How can a small helical protein fit a site where broad aromatic rings lie beside acidic side chains? The rings offer surface to cover, but charged groups are costly to take out of water without a partner. This is the problem a bacterial family 12 glycosyl hydrolase poses for a 76-residue minibinder.

The target's sequence: MAPRTRTTRTRTLTALLAPALALGATVGLASAPAQAAVWNTCDQWGNTTLNGYTLYNNIWGSGAGSQCVWANSGTNWGVWADHPDTGGIKSYPNAKKVIDKPISALSSLTSSYDVTVPSSGAYNTSYDIWDTDYDYEIMLWVNHHGAVGPLGTSQGTVSLGGHTWNVYKGDNGANEVFSFLRTSDSDSGTVNILPILKWIKDTKGWMGDETIGDVQFGYEITSSAGGLDFRTDRLTVSGG

The starting binder: MERFFEKLKDLAGLSPEKRPEKFSEFLDENFDDEDTSDDDIKAFKAALKYVMEENGNPQLEQLFEQFLRYARHLRI

Structure prediction before any mutation:
Amino acid sequence: MAPRTRTTRTRTLTALLAPALALGATVGLASAPAQAAVWNTCDQWGNTTLNGYTLYNNIWGSGAGSQCVWANSGTNWGVWADHPDTGGIKSYPNAKKVIDKPISALSSLTSSYDVTVPSSGAYNTSYDIWDTDYDYEIMLWVNHHGAVGPLGTSQGTVSLGGHTWNVYKGDNGANEVFSFLRTSDSDSGTVNILPILKWIKDTKGWMGDETIGDVQFGYEITSSAGGLDFRTDRLTVSGG
Amino acid sequence: MERFFEKLKDLAGLSPEKRPEKFSEFLDENFDDEDTSDDDIKAFKAALKYVMEENGNPQLEQLFEQFLRYARHLRI
Repeated sequence: MAPRTRTTRTRTLTALLAPALALGATVGLASAPAQAAVWNTCDQWGNTTLNGYTLYNNIWGSGAGSQCVWANSGTNWGVWADHPDTGGIKSYPNAKKVIDKPISALSSLTSSYDVTVPSSGAYNTSYDIWDTDYDYEIMLWVNHHGAVGPLGTSQGTVSLGGHTWNVYKGDNGANEVFSFLRTSDSDSGTVNILPILKWIKDTKGWMGDETIGDVQFGYEITSSAGGLDFRTDRLTVSGG
Repeated sequence: MERFFEKLKDLAGLSPEKRPEKFSEFLDENFDDEDTSDDDIKAFKAALKYVMEENGNPQLEQLFEQFLRYARHLRI
């Protein structure tokens, strides 16, 4: 039997229930600001609309394990996820903002984010943007961890929307997928999305003047064994 | 394509509480990362889109997007 010389990593009950602020025997476990959320669910397809965002737990199928999402608002929410390290995606908890405008009719589309994400597991933190016909999926990966990667083949590097991206182009059999991976991962930032959409449309000709259905922001989680916390400390998605 | 329609109609007829598990079972039974053709993906997308539009069921919209993510991961 292997030697058991491990440091005791005791997770206190309060660590999972508290944001980074309060601690101590105060708890009521309810003293944690994030855990005093106005809404939560562990249901696979549980969802709610808060502050103009629809939040989804969005767990993938049987065998994914457990996940619970909580929210103070559509722009301040988080998820605890315990997904086995068995390969394959397990979930995409997200906040969705409806756009419903053609690219040519948008004068702006901008988002800011501030997240707290694990230093373990396999995941990406990403925007997922769909046209209303579901012909094109545009993903913007602002950070990632572990063995995850985009669909398709590299198209090189481009500076767009305030950042530099490694670009990938692929097809899943039903729609095209364009993935933009930040060359320098960050847990906070501002992304000007519209120039990216216009580059795809006008510079590359990869899509037409599509009607953008929505912008989703969340965590595409492949593994989080033992329970990991993902937190959206702030999010804005603005456009028109 | 016709058998996808019948199965999806059966799923849409289930209570909201039962649909997620039954859809997951259906995906596990009918799709895998080595044998699923692009034609199968297209046929299921078309069938699911049709059922979603006919029923106006919000859960079926979640299924649709989840299936398209599933298809992306089959190709990674």

All structures and binding effects here are computed, not measured. Substitutions are always in the binder, and each variant is built on and compared with the best design so far.

Arg69, in helix 4, lies against the target's Trp60 and Tyr92, forms a salt bridge with Asp128 and hydrogen-bonds to Gln216. What does methionine in place of Arg69 do to complex formation?

Complex formation is predicted to be strongly disfavoured, and no reliable bound arrangement emerges. Methionine keeps a flexible chain but cannot pair with the acid, which probably matters here.

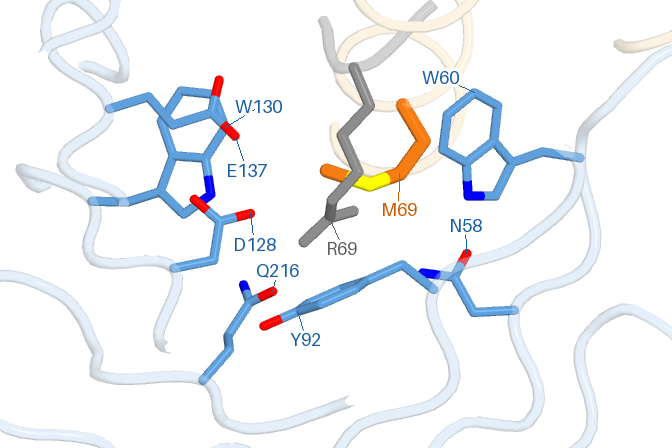
Methionine (orange) in place of Arg69 (gray), with target residues in blue, including Trp60, Tyr92, Asp128 and Gln216. Throughout, dashed lines are the polar contacts of just the one model drawn; a bond that most other predictions lack is treated as absent in the text.

Lys49, in helix 3, only grazes the target's Asp133. With arginine in place of Lys49, do we lose affinity?

No, we are predicted to gain it, and the substitution is carried forward. Arginine hydrogen-bonds to the backbone of Asp133, while the binder's Lys45 gains a salt bridge with the target's Asp135. Other contacts are lost, so the cause is uncertain.

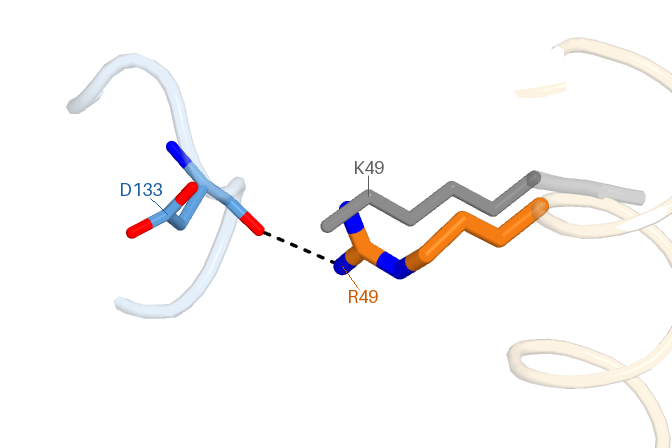
Arginine in place of Lys49, beside the target's Asp133.

Glu25 and Tyr70 brush the target's Ser62 and Trp60 respectively, and Ala71 rests on its Asn172. With aspartate in place of Glu25, tryptophan in place of Tyr70 and threonine in place of Ala71, would binding remain the same?

No, predicted binding drops sharply, and the binder cannot be placed with confidence. Two larger side chains may crowd helix 4, but no single substitution can be blamed.

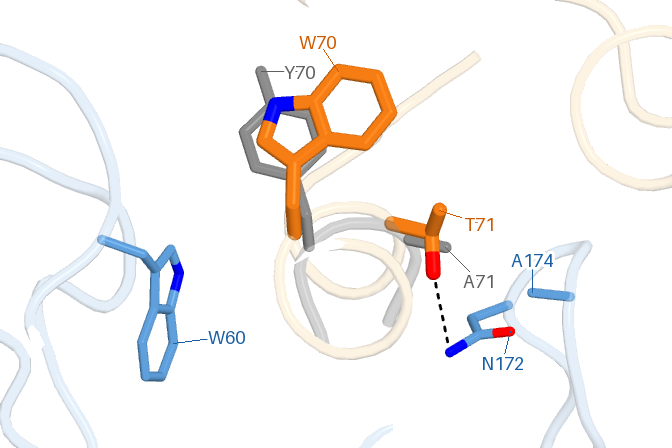
Threonine in place of Ala71 and tryptophan in place of Tyr70, with the target's Trp60, Asn172 and Ala174.

Pro20 touches the target's Gln44 and Trp45, Pro58 has no lasting contact, and Glu61 hydrogen-bonds to the target's Tyr134. What happens with lysine in place of Pro20, glutamate in place of Pro58 and arginine in place of Glu61?

Binding is predicted to improve, and all three are kept. Lys20 lies along the target's Gln44, Trp45 and Trp60 and hydrogen-bonds to the backbone of Gln44 and Ile59. Glu58 and Arg61 both hydrogen-bond to the target's Tyr56, and the binder's Pro16 backbone now bonds to Trp45. Any of these may contribute.

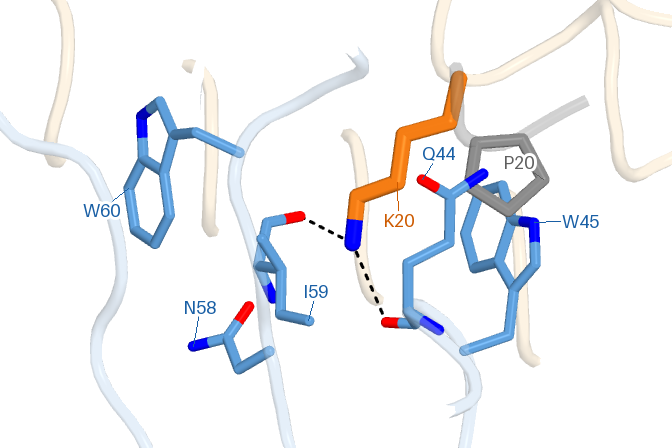
Lysine in place of Pro20, with the target's Gln44, Trp45, Ile59 and Trp60.

Lys45, in helix 3, hydrogen-bonds to the target's backbone at Tyr134 and Ala174. Is it true that histidine in place of Lys45 would impair recognition?

True, modelled recognition is badly impaired. Histidine still touches Ala174, but both bonds disappear and the binder shifts. The shorter ring probably cannot span the two loops.

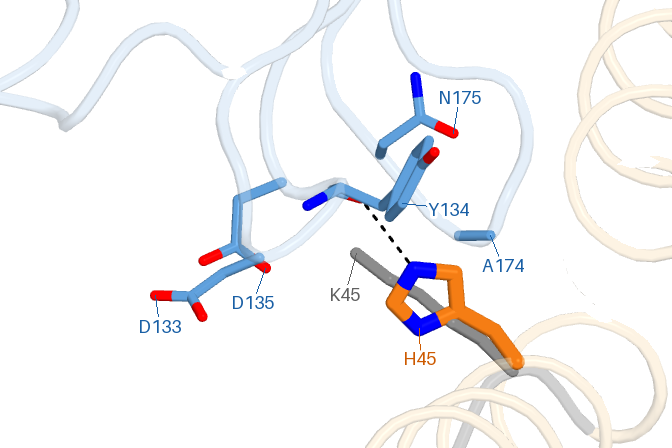
Histidine in place of Lys45, near the target's Tyr134, Asp135 and Ala174.

Gln62, in helix 4, sits against the target's Trp45 and Tyr56 and hydrogen-bonds to the Trp45 backbone. How does lysine in place of Gln62 affect the bound state?

The computed bound state is greatly destabilised. Lysine keeps both ring contacts but loses the hydrogen bond, and the binder's Pro16 and Lys20 lose contacts too. The neutral amide seems to help secure this loop.

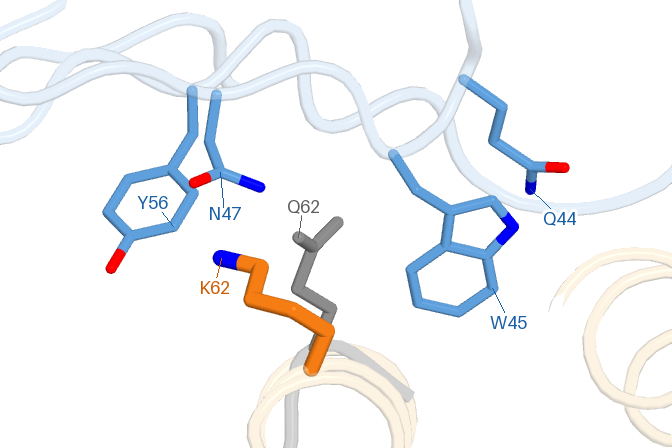
Lysine in place of Gln62, with the target's Trp45 and Tyr56.

Arg49 now holds the target's Asp133 through a salt bridge and a backbone hydrogen bond. What would you predict for methionine in place of Arg49?

Complex formation is predicted to be about unaffected, and arginine stays. Methionine hardly reaches Asp133, so those bonds appear dispensable here and do not readily explain arginine's earlier advantage.

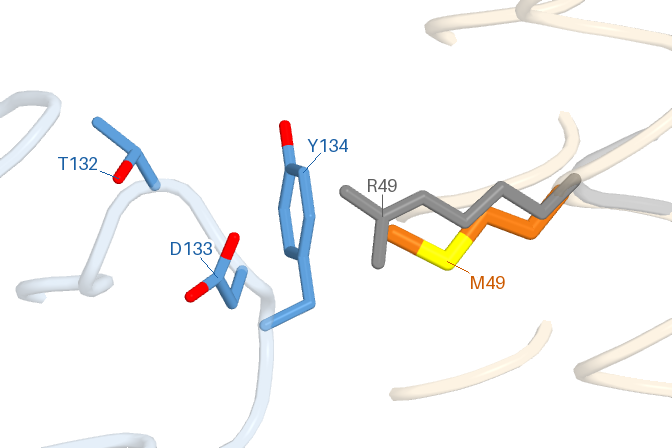
Methionine in place of Arg49, near the target's Thr132, Asp133 and Tyr134.

Glu21, in helix 2, skims the target's Ser62. Does serine in place of Glu21 cost affinity?

No, predicted affinity is roughly kept, though serine is not adopted. Its contact is equally faint, suggesting a peripheral position.

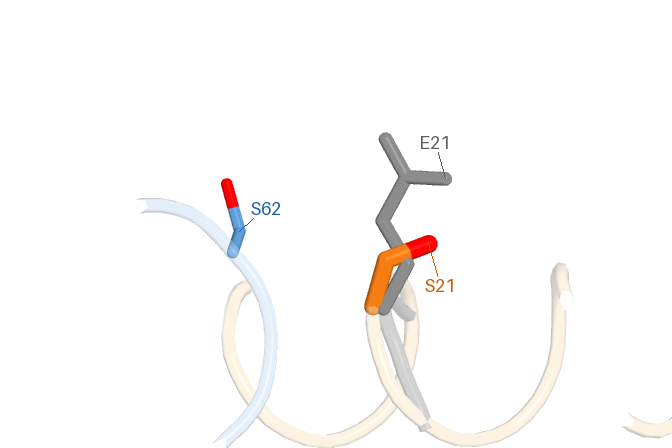
Serine in place of Glu21, near the target's Ser62.

Glu17 grazes the target's Gln44, Ser24 rests on its Gly61, and Glu65 hydrogen-bonds to its Tyr134 and Gln216, close to the acidic Asp214. With histidine in place of Glu17 and leucine in place of both Ser24 and Glu65, would binding remain the same?

Yes, approximately, in the prediction, and none is retained. His17 stays marginal, Leu24 still meets Gly61, and Leu65 covers the target's Trp130 and Tyr134. The binder's Arg61 now pairs with Asp214. Added packing and relief of charge repulsion may offset the lost hydrogen bonds.

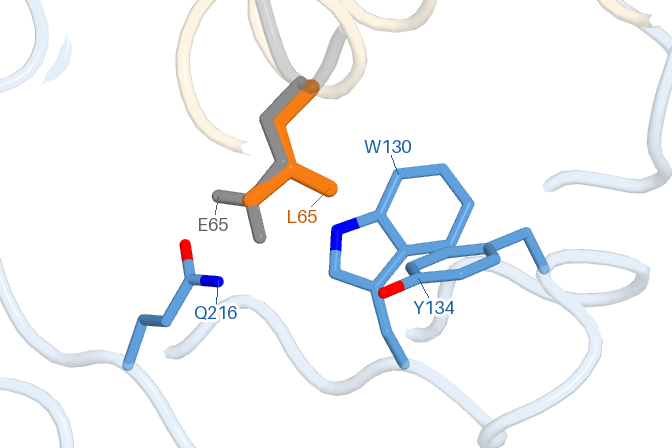
Leucine in place of Glu65, with the target's Trp130, Tyr134 and Gln216.

Glu21 lies just within reach of the target's Ser62, Gln59 touches its Trp45, and Arg69 pairs with its Asp128. What happens with lysine in place of Glu21, leucine in place of Gln59 and tyrosine in place of Arg69?

Binding is expected to deteriorate severely. The binder shifts, and Lys21 meets the target's Leu17, while Leu59 leaves Trp45. Tyr69 keeps the aromatic contacts and the bond to the target's Gln216, but not the salt bridge. That loss is a plausible cause, as with methionine, though it is not isolated here.

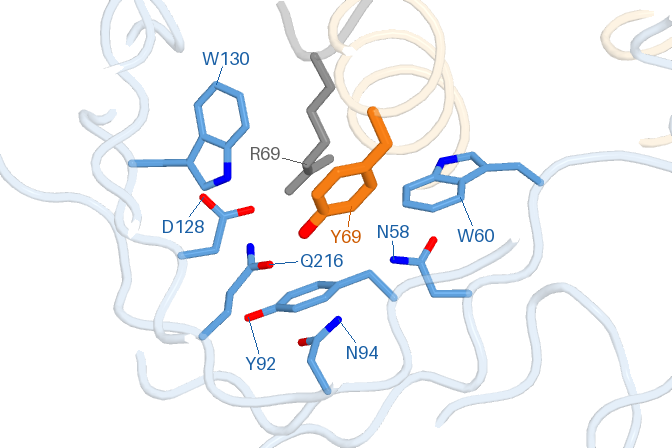
Tyrosine in place of Arg69, among the target's Trp60, Tyr92, Asp128 and Gln216.

Lys20 bonds to the target's Gln44 and Ile59, and Ser24 touches its Gly61. Leu68 lies on the target's Trp130 and Tyr134, with a backbone bond to Asn172. Would arginine in place of both Lys20 and Ser24, with isoleucine in place of Leu68, impair recognition?

Yes, predicted recognition suffers greatly. In a shifted complex, Arg20 touches only the target's Trp45, Arg24 finds no stable partner, and Ile68 keeps the rings but loses the backbone bond. Bulk on helix 2 or altered branching on helix 4 could be responsible.

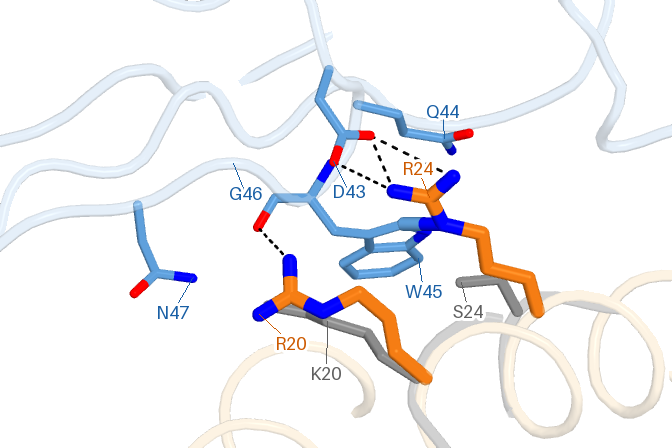
Arginine in place of Lys20 and Ser24, with the old binder overlaid on the new pose near the target's Gln44 and Trp45.

Gln66, in helix 4, leans on the target's Trp60. How would you characterise the bound state with valine in place of Gln66?

It is predicted to be heavily destabilised. Valine touches the target's Trp45 as well as Trp60, but the binder's Pro16 and Lys20 lose their hydrogen bonds. A short, branched side chain may seat these rings less well.

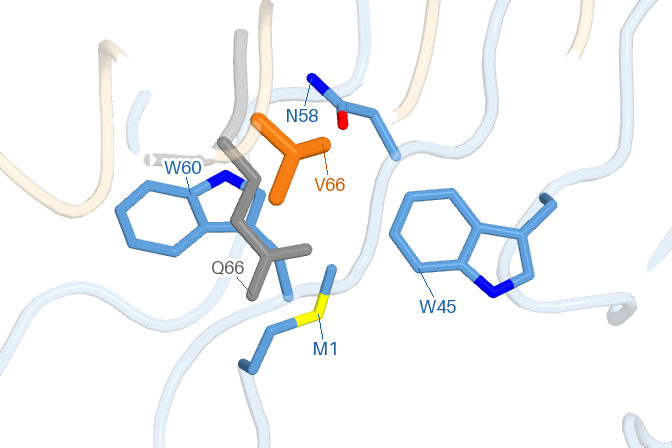
Valine in place of Gln66, with the target's Trp45, Asn58 and Trp60.

Lys20 lies across the target's Trp45 and Trp60 and makes two bonds to its backbone. What does leucine in place of Lys20 do to complex formation?

It is predicted to leave it essentially unaffected, and lysine stays. Leucine fits against the target's Gln44, Trp45 and Gly61 without those bonds, so packing may suffice here.

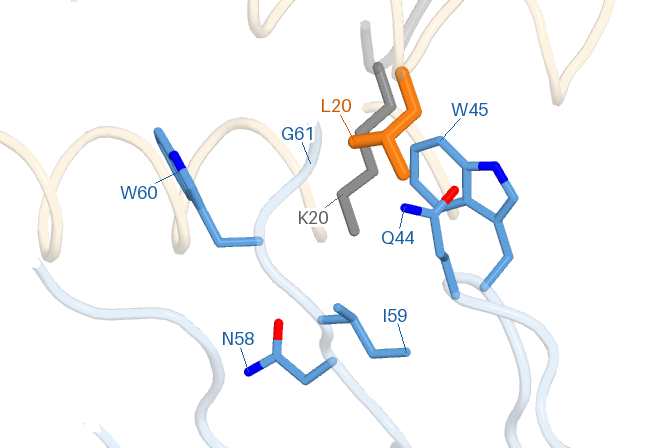
Leucine in place of Lys20, with the target's Gln44, Trp45 and Gly61.

Glu21 brushes the target's Ser62, Lys42 hydrogen-bonds to its Gly173 backbone, and Leu63 rests on its Trp45. Do we lose affinity with aspartate in place of Glu21, histidine in place of Lys42 and isoleucine in place of Leu63?

Yes, predicted affinity falls. Asp21 loses steady contact and His42 scarcely reaches Gly173. Ile63 still meets Trp45, but the binder's Pro16 no longer bonds to it. The lost hydrogen bonds may contribute, though the three effects cannot be separated.

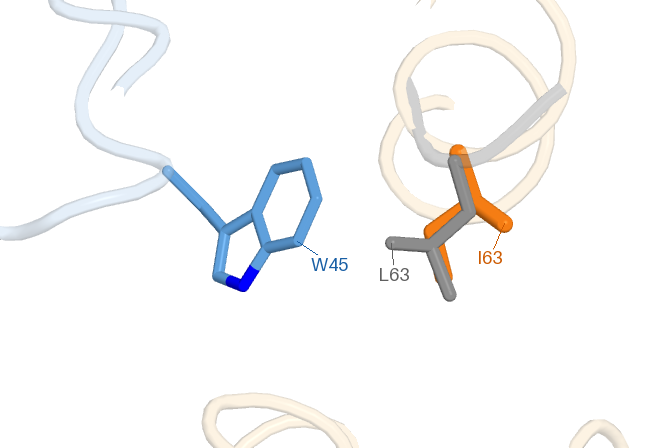
Isoleucine in place of Leu63, beside the target's Trp45.

Glu17, in helix 2, makes only glancing contact with the target's Gln44. If aspartate in place of Glu17 were the only difference, would binding remain the same?

Yes, computed binding is about level, and glutamate stays. The shorter acid grazes Gln44 too, so probably neither contributes much.

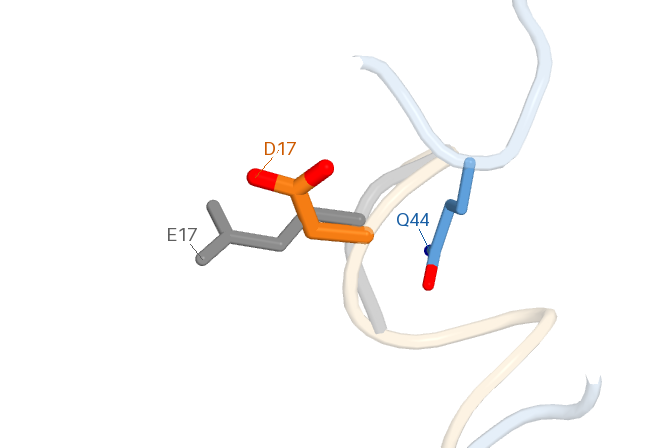
Aspartate in place of Glu17, near the target's Gln44.

Arg49 pairs with the target's Asp133, Phe64 lies on its Tyr134, and Glu65 bonds to its Tyr134 and Gln216. What happens with aspartate in place of Arg49, leucine in place of Phe64 and valine in place of Glu65?

Predicted binding deteriorates steeply. Asp49 disengages, Leu64 keeps Tyr134, and Val65 touches the target's Trp130 and Tyr134 without hydrogen bonds. Earlier variants tolerate losing the polar contacts at positions 49 and 65, so repulsion from Asp133, valine's poor fit in helices or the missing phenyl ring seem likelier causes.

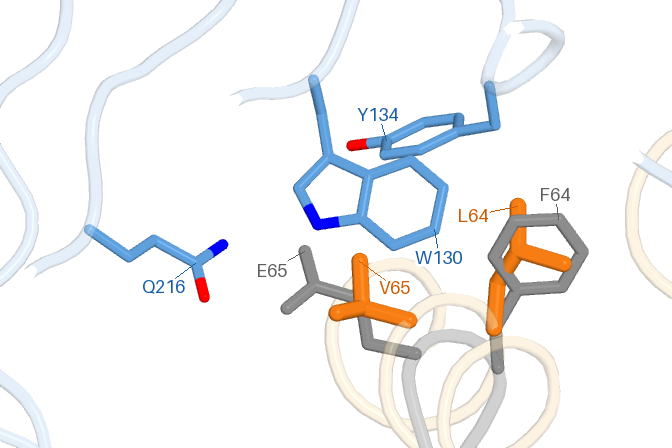
Valine in place of Glu65 and leucine in place of Phe64, with the target's Trp130, Tyr134 and Gln216.

The best design overall carries Lys20, Arg49, Glu58 and Arg61. It has a confidently modelled interface and is predicted to bind better than the starting binder.

Its sequence: MERFFEKLKDLAGLSPEKRKEKFSEFLDENFDDEDTSDDDIKAFKAALRYVMEENGNEQLRQLFEQFLRYARHLRI

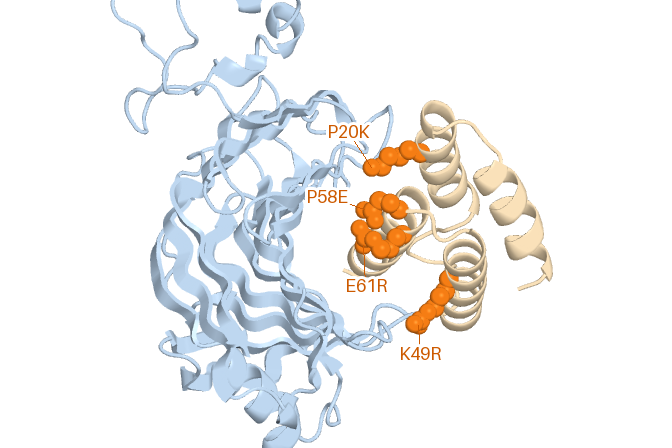
The final complex, with the target pale blue, the binder pale orange and side chains that differ from the start as orange spheres.

What, then, does this target want? The predictions favour a helix 4 that meets both rings and acids. The binder's Arg69 pairs with the target's Asp128, and its Arg72, never varied, with the target's Glu137 and Glu220. Glutamines at binder positions 62 and 66 suit the target's Trp45 and Trp60, while hydrophobic side chains at 63, 64 and 68 cover aromatic surface. On helix 3, Lys45 is favoured for reaching two target loops.

There is more freedom at binder position 20 (lysine or leucine), position 49 (arginine or methionine) and the peripheral positions 17 and 21. The predictions argue against an uncharged residue at 69, histidine at 45, lysine at 62, valine at 66 and, less certainly, an acid at 49. They also favour leaving the fit around the target's Trp45 undisturbed, since its bond to the binder's Pro16 disappears in many of the poorer variants.